Designing a minibinder for a Pseudohongiella helix-turn-helix protein

The target is an HTH cro/C1-type domain-containing protein from Pseudohongiella, or possibly one domain of it: MAIANMKRAALSATEREDFLRQQLLQTLTGRISEGELLRRLRKGILGLNQSEFAKIAGIARRSLSDLENDRGPATSATLNAAFGIFGIRLGLLPMNAELTKLLFSDFQAEEELPYQIRRFKEAKQGAVRAS

The starting binder is a helical miniprotein of 63 residues: MSERERYREFLHRAYDIAIDNAEEIVEDDEFYEEFRRAWREAPRDPEEALELLERLERMLAEA

This is the structural model for those sequences.
Amino acid sequence: MAIANMKRAALSATEREDFLRQQLLQTLTGRISEGELLRRLRKGILGLNQSEFAKIAGIARRSLSDLENDRGPATSATLNAAFGIFGIRLGLLPMNAELTKLLFSDFQAEEELPYQIRRFKEAKQGAVRAS
Amino acid sequence: MSERERYREFLHRAYDIAIDNAEEIVEDDEFYEEFRRAWREAPRDPEEALELLERLERMLAEA
């Protein structure tokens, strides 16, 4: 099949980052496997075949194939090498997906609400109660 | 410019190199080794990793 069937490198940096976040979130919430995540990132961000990607990541093509198809255990070295291309490494997450969601919600609530917006919301809640 | 912004820049420039030059990476060992070095360096020292990518980009332009 001709190169025309490969996804062209048409994604902007922002689009790549949005795609990565969307796919990573599905993995973190248990909707897709790590292998399916890697396959989607390889195709969707880079558009490379397994041989090309394995070379760049410095892993054997068979190890990449086994990883993407959820065959057998992958070593931490293989996972870090492959996902490291996308700025991802192994980490610890809660086994319960709802606890994981709660953890990220607490982090975002503390880090991303501007101080002024939090004060406004708190003041408005107080005013409603007094009336 | 923050270290996080440098690392983001590295990733996207490295992606562009990989997308556009996959055959060179597969076939040219010197290029491959420098590219791999840049990937290893980037999490710790994204400025050094960017300098390595710039060298690689120059090598590509001269070929």
């Amino acid at each position: 099949m001709a190169i025309a069937n490969m996804k062209r490198a048409a994604l902007s940096a922002t689009e790549r980052e949005d795609f990565l976040r969307q796919q990573l979130l599905q993995t973190l919430t248990g909707r897709i496997s790590e292998g399916e995540l890697l396959r989607r990132l390889r195709k969707g961000i880079l558009g490379l075949n397994q041989s090309e990607f394995a070379k760049i990541a410095g892993i054997a093509r068979r190890s990449l194939s086994d990883l993407e198809n959820d065959r057998g255990p992958a070593t931490s070295a293989t996972l870090n090498a492959a996902f490291g291309i996308f700025g991802i490494r192994l980490g610890l997450l809660p086994m319960n997906a709802e606890l994981t969601k709660l953890l990220f919600s607490d982090f975002q609530a503390e880090e991303e609400l501007p101080y002024q917006i939090r004060r406004f919301k708190e003041a408005k809640q107080g005013a409603v109660r007094a009336s | 410019m923050s270290e996080r912004e440098r690392y983001r820049e590295f990733l996207h420039r490295a992606y562009d190199i990989a997308i556009d030059n996959a055959e060179e990476i597969v076939e040219d060992d010197e290029f491959y080794e420098e590219f791999r070095r840049a990937w290893r360096e980037a999490p710790r020292d994204p400025e050094e990793a960017l300098e390595l990518l710039e060298r690689l980009e120059r090598m590509l332009a001269e070929a």

The site centers on the target's hydrophobic I45, L46, I56, I85 and F86, bordered by its charged R16, E17, E52 and K55. The binder's first helix sets Y15 and I19 against the hydrophobic patch, while its R8, H12 and D16 meet the edge formed by target R16 and E17. The following loop and second helix cover target K55, I56 and I85. All structures and binding effects here are inferred by computation, not observed in experiments.

Each step makes one or more swaps in the incumbent, the best design so far. Swaps always refer to binder residues.

Step 1 pairs D20E in the first helix with V26I in the loop, and computed binding goes up. Position 20 has no steady target contact in either form. V26 rests against target E52 and K55, whereas the larger isoleucine keeps only E52. These contacts don't explain the gain, and neither swap can take sole credit. Both carry forward.

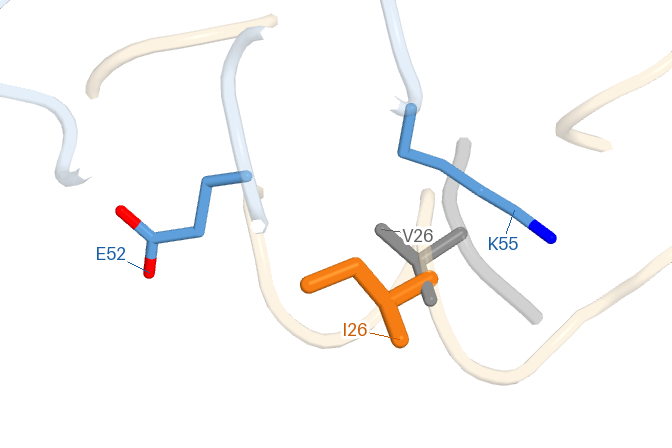
V26I beside target E52 and K55, with the old side chain in gray, the new one in orange and target residues in blue. In every panel, a dashed line is a polar contact in that particular model; the description keeps to bonds found in a majority of the models.

Step 2 makes I19L in the first helix. Computed binding goes down sharply, and the incumbent stays. I19 lies against target L46, but with leucine the binder cannot be placed reliably. The two side chains are the same size and differ in branching, which suggests that shape matters here as well as hydrophobicity.

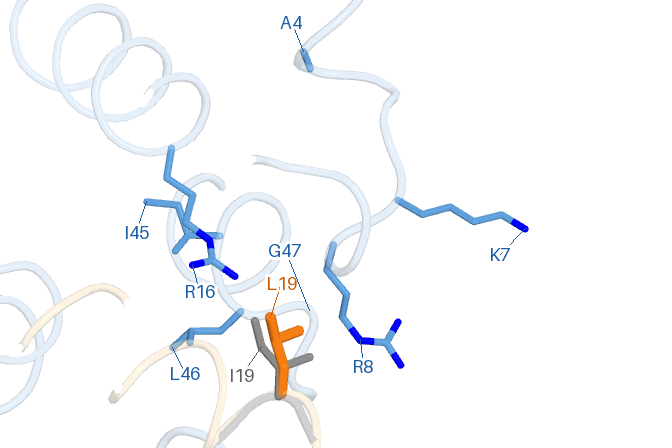
I19L with nearby target residues, including R16, I45 and L46.

Step 3 combines Y7I in the first helix with F35P in the second, and computed binding goes far down. In the incumbent, Y7 touches target G87 and F35 touches target I56. The variant has no dependable pose and is dropped. Proline lacks the backbone NH that a helix uses for hydrogen bonding, making it a plausible cause, though Y7I may contribute.

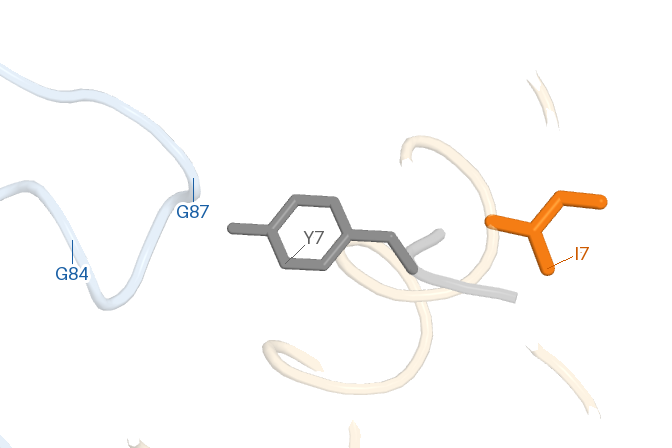
Y7I near target G84 and G87, with the variant laid onto the earlier pose.

With I19F and I26A in step 4, computed binding goes down steeply, so neither is kept. The binder's isoleucines meet target L46 and E52, respectively, and the variant's placement is uncertain. A bulky ring fitting poorly at 19 would agree with the leucine result, but the shortened loop side chain could also matter.

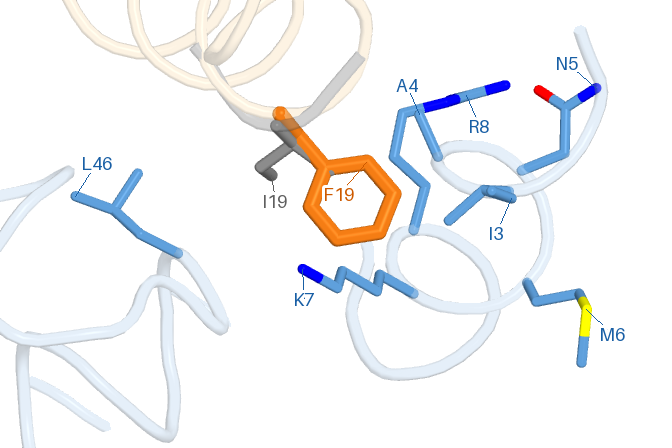
I19F overlaid on the earlier pose, with target L46 and the stretch from I3 to R8.

Step 5 brings H12D and Y15F to the first helix and W39Y to the second. Computed binding goes down a long way, and the incumbent holds. Binder H12 hydrogen-bonds to target R16 and E17, Y15 to the backbone of target I85, and W39 leans on that same isoleucine. No trustworthy pose emerges for the variant. Aspartate might repel target E17, and phenylalanine lacks tyrosine's hydroxyl, but this step cannot separate the effects.

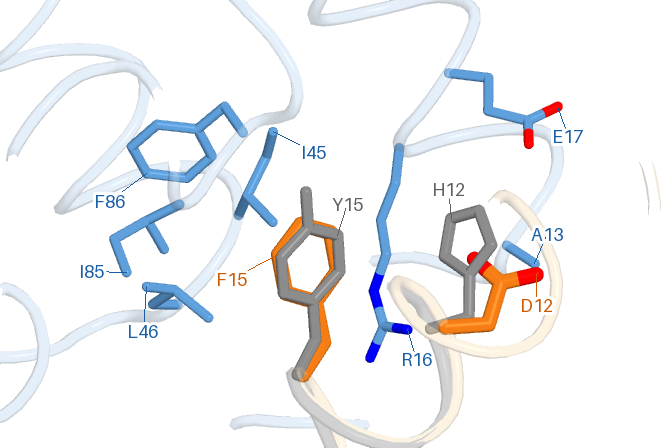
Y15F and H12D laid onto the earlier pose, among target residues including R16, E17, L46 and I85.

Step 6 tries I25A in the loop and E54D in the third helix, and computed binding goes up. Alanine gives up the contact I25 has with target I56, while position 54 has no steady partner before or after. Nearby, binder Y32 now reaches target I56 but loses its hydrogen bond to the target K55 backbone. Binder R36 moves its hydrogen bond from the backbone of target I56 to that of K55 and meets A57, and binder I26 leaves target E52. A smaller loop residue may let the second helix settle differently, though the swaps are not tested apart. Both join the incumbent.

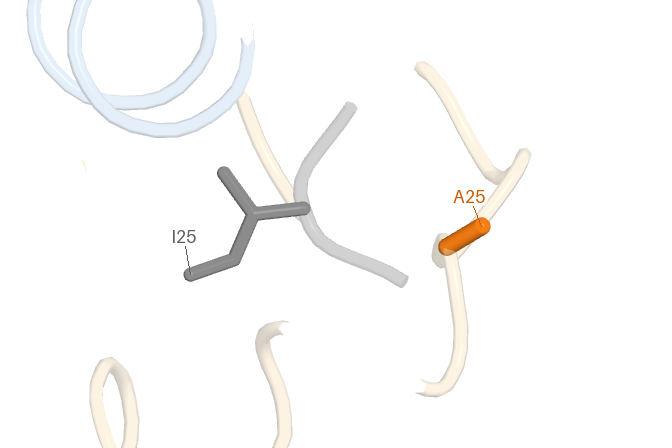
I25A with the old binder laid onto the new pose and no target residue close enough to draw.

Step 7 makes W39Y alone. Computed binding goes up, and the swap is kept. Tryptophan rests on target I85, whereas tyrosine touches both G84 and I85 and hydrogen-bonds to the I85 backbone. An aromatic ring tipped with a hydroxyl seems well suited to a spot where hydrophobic surface adjoins accessible backbone. This also suggests that the loss in step 5 owes more to the other swaps.

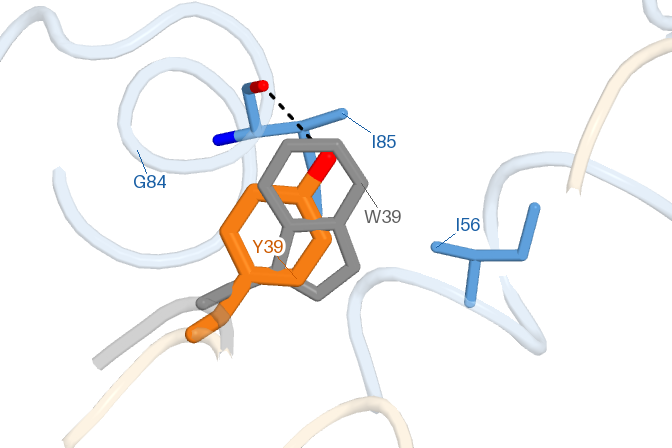
W39Y beside target I56, G84 and I85.

In step 8, Y7F, D16T and F35W together send computed binding far down, and all are discarded. Beforehand, binder Y7 only grazes target G87, D16 forms a salt bridge with target R16, and F35 sits against target I56. The variant cannot be positioned with confidence. Threonine removes the charge needed for the bridge and tryptophan demands more room, so either might be costly.

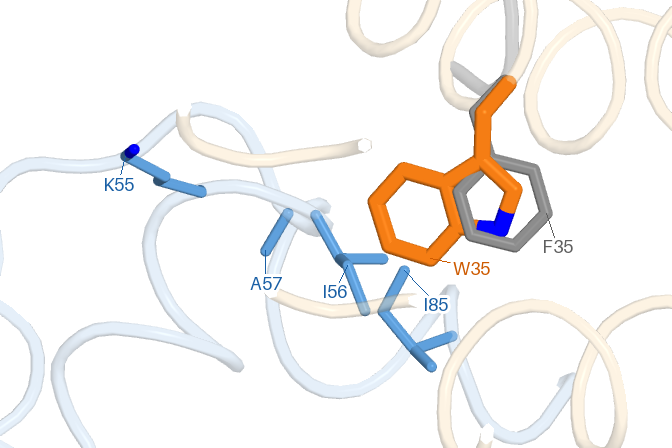
F35W superimposed on the earlier pose, near target K55, I56, A57 and I85.

Step 9 tests Y15F with D16S, and computed binding goes down heavily. Binder F15 retains the contacts with target I45, L46 and F86 but loses R16, and serine merely brushes that arginine where aspartate forms a salt bridge. The pose shifts, and binder H12 also stops packing against it. A looser hold on target R16 is a likely explanation, with each swap's share unknown. The incumbent is unchanged.

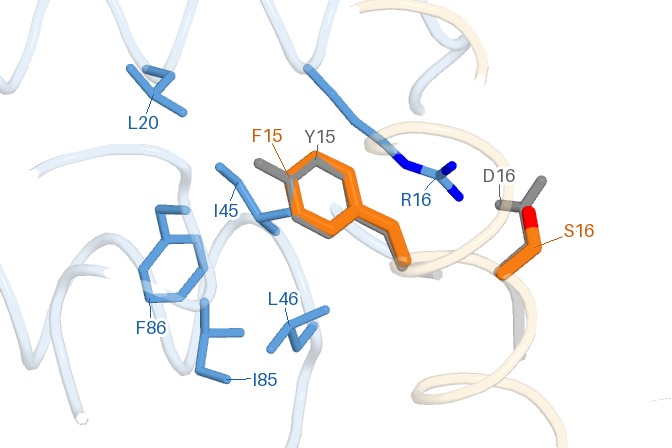
Y15F and D16S with target residues including R16, I45, L46 and F86.

Step 10 makes H12N in the first helix, and computed binding goes up. Histidine lies against target A13, R16 and E17, hydrogen-bonding to the latter two. Asparagine keeps the A13 contact and the E17 bond, and has a backbone hydrogen bond to R16. Elsewhere, binder R36 comes off target I56. A compact, neutral amide may fit this charged edge more comfortably, although the contacts show no obvious gain. N12 carries forward.

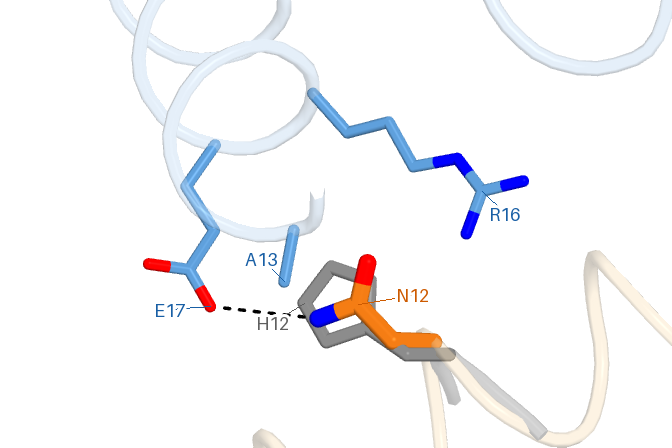
H12N next to target A13, R16 and E17.

Step 11 changes the neighboring position with L11T. Computed binding goes down sharply, so leucine stays. It lies against target G87, where threonine makes no steady contact. Binder N12 also loses its hydrogen bond to target E17, and Y39 leaves target G84, despite new contacts from binder R8, I26 and R36. Glycine has no side chain, so covering it may take leucine's nonpolar reach.

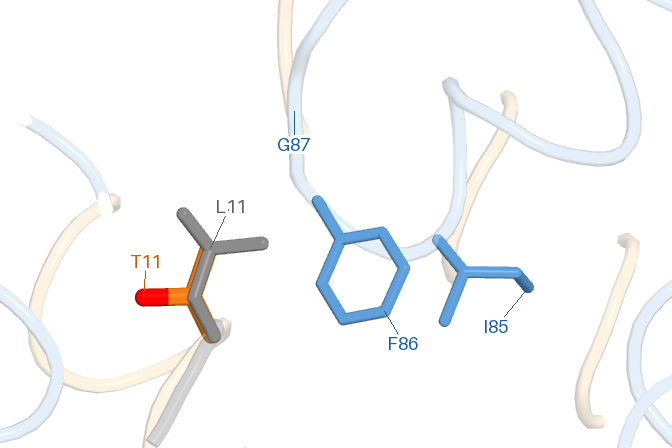
L11T near target I85, F86 and G87.

For step 12, E3D and A18L, both in the first helix, computed binding goes far down and the pair is set aside. Position 3 has no steady target contact either way. Binder A18 lightly touches target L46, L48 and I56, while leucine presses against L46 and I56, and binder A22 loses target E52. The extra bulk may wedge the surfaces apart, so closer local packing need not help the whole interface.

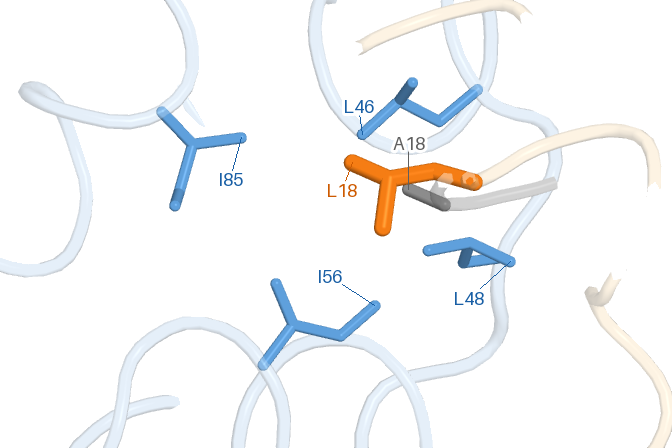
A18L among target L46, L48, I56 and I85.

Step 13 pairs L11K with F35W, and computed binding goes down by a wide margin. Lysine only skims target F86 and G87, while tryptophan still meets target I56. The pose shifts, and although binder R8 gains packing against target E17, N12 loses its bond to that glutamate and A22 leaves target E52. Losing leucine's nonpolar cover would fit step 11, but the larger ring may share the blame. Neither swap stays.

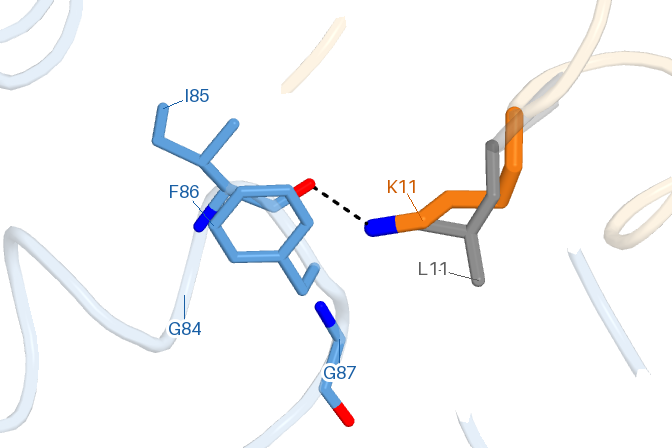
L11K beside target G84, I85, F86 and G87.

Step 14 makes E3D and N21S in the first helix and P43E in the second. Computed binding goes up, and all three enter the incumbent. None of the old residues has a steady target contact. Now E43 forms a salt bridge with target R89 and S21 grazes target I56, while D3 remains unengaged. Binder A22 also gains target L48, and R36 gains target A57. The bridge is a tempting explanation, but this step does not isolate it. E3D's presence here points to A18L as the likelier problem in step 12.

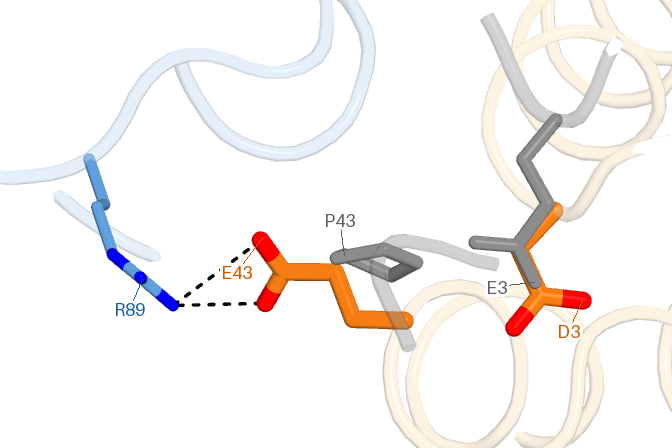
P43E and E3D, with target R89 drawn.

Step 15 combines I19V, A22Y and Y32Q, and computed binding goes down steeply. In a shifted pose, V19 keeps target L46 and adds target R8 and A9. Position 22 trades target L48 and E52 for target A4, and position 32 keeps target K55 but loses I56, as does binder A18. Tyrosine may be too large for alanine's place, though any of the swaps could contribute. The incumbent stands.

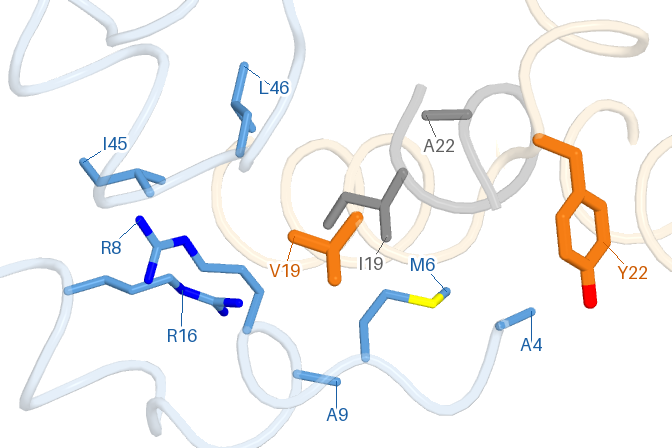
I19V and A22Y with target residues including A4, R8, A9 and L46.

Step 16 tries Y32F in the second helix, and computed binding stays about level. Both rings lie against target K55 and I56, although binder A22 loses target L48 and R36 loses target A57. The ring appears to matter more than the hydroxyl in this design. With no gain, the incumbent keeps tyrosine.

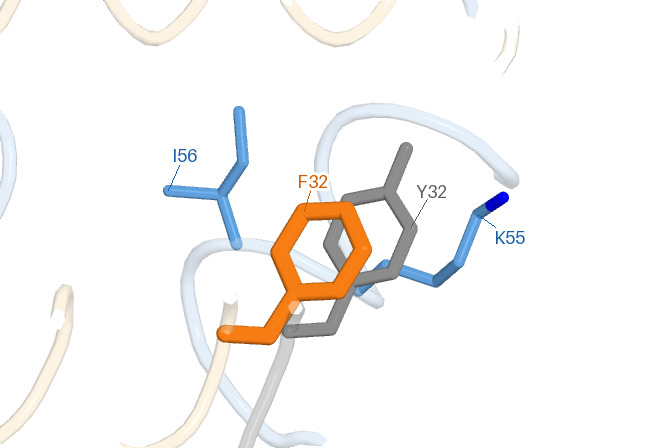
Y32F against target K55 and I56.

With E43F in step 17, computed binding is essentially unchanged, and glutamate stays. Phenylalanine gives up the salt bridge to target R89 without finding a steady partner, and binder A22 loses target L48. The bridge therefore looks dispensable. The gain in step 14 may instead come from removing proline or from the accompanying swaps.

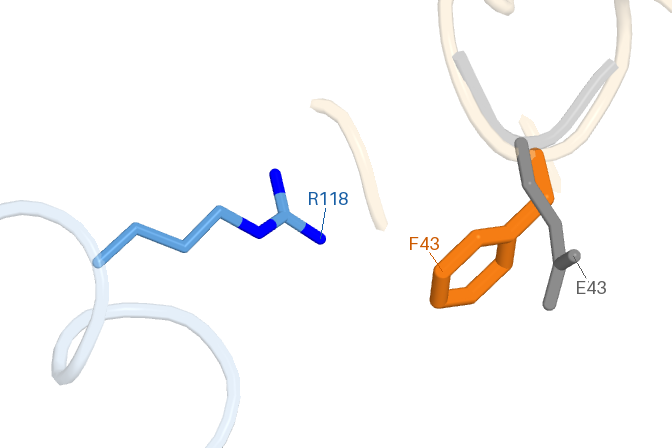
E43F and target R118, with the old binder laid onto the new pose.

The best design overall is the incumbent from step 14, carrying E3D, H12N, D20E, N21S, I25A, V26I, W39Y, P43E and E54D. Its computed binding is far above that of the start, and its interface is predicted with confidence.

Its sequence is: MSDRERYREFLNRAYDIAIESAEEAIEDDEFYEEFRRAYREAERDPEEALELLDRLERMLAEA

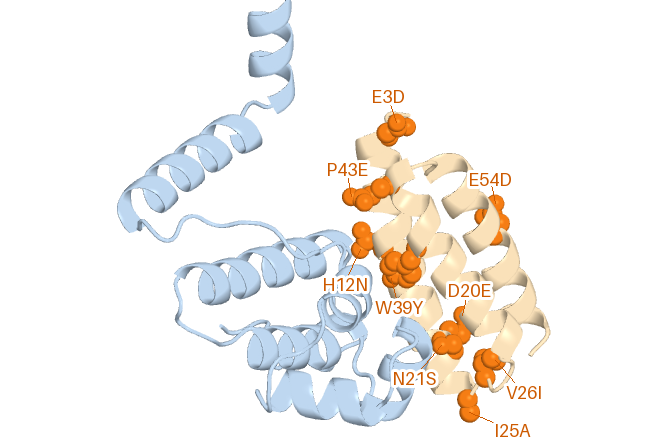
The whole final complex, with the target in pale blue, the binder in pale orange and side chains that differ from the start as orange spheres.

Against this target, the predictions favor a closely fitted hydrophobic face on the binder's first helix. That means leucine at 11 over target G87, tyrosine at 15 against target R16, I45, L46 and F86, and isoleucine at 19 on target L46. Small alanines at 18 and 22 appear to let that helix lie close. At the charged edge, the favored design sets R8 and a neutral N12 against target E17 and an acidic D16 against target R16, while E27 in the loop pairs with target K55.

On the second helix, the predictions favor aromatic rings: tyrosine or phenylalanine at 32 and phenylalanine at 35 around target I56, and tyrosine over tryptophan at 39, where it bonds to the target I85 backbone. Binder R36 hydrogen-bonds to the backbone of target K55, while position 43 accepts either glutamate or phenylalanine.

The clearest swaps to avoid are I19L and L11T, each of which sharply lowers computed binding alone. Bulk at 18 or 22, proline or tryptophan at 35, aspartate at 12, and loss of the Y15 hydroxyl or the D16 charge also look unfavorable, though that evidence comes only from combined swaps.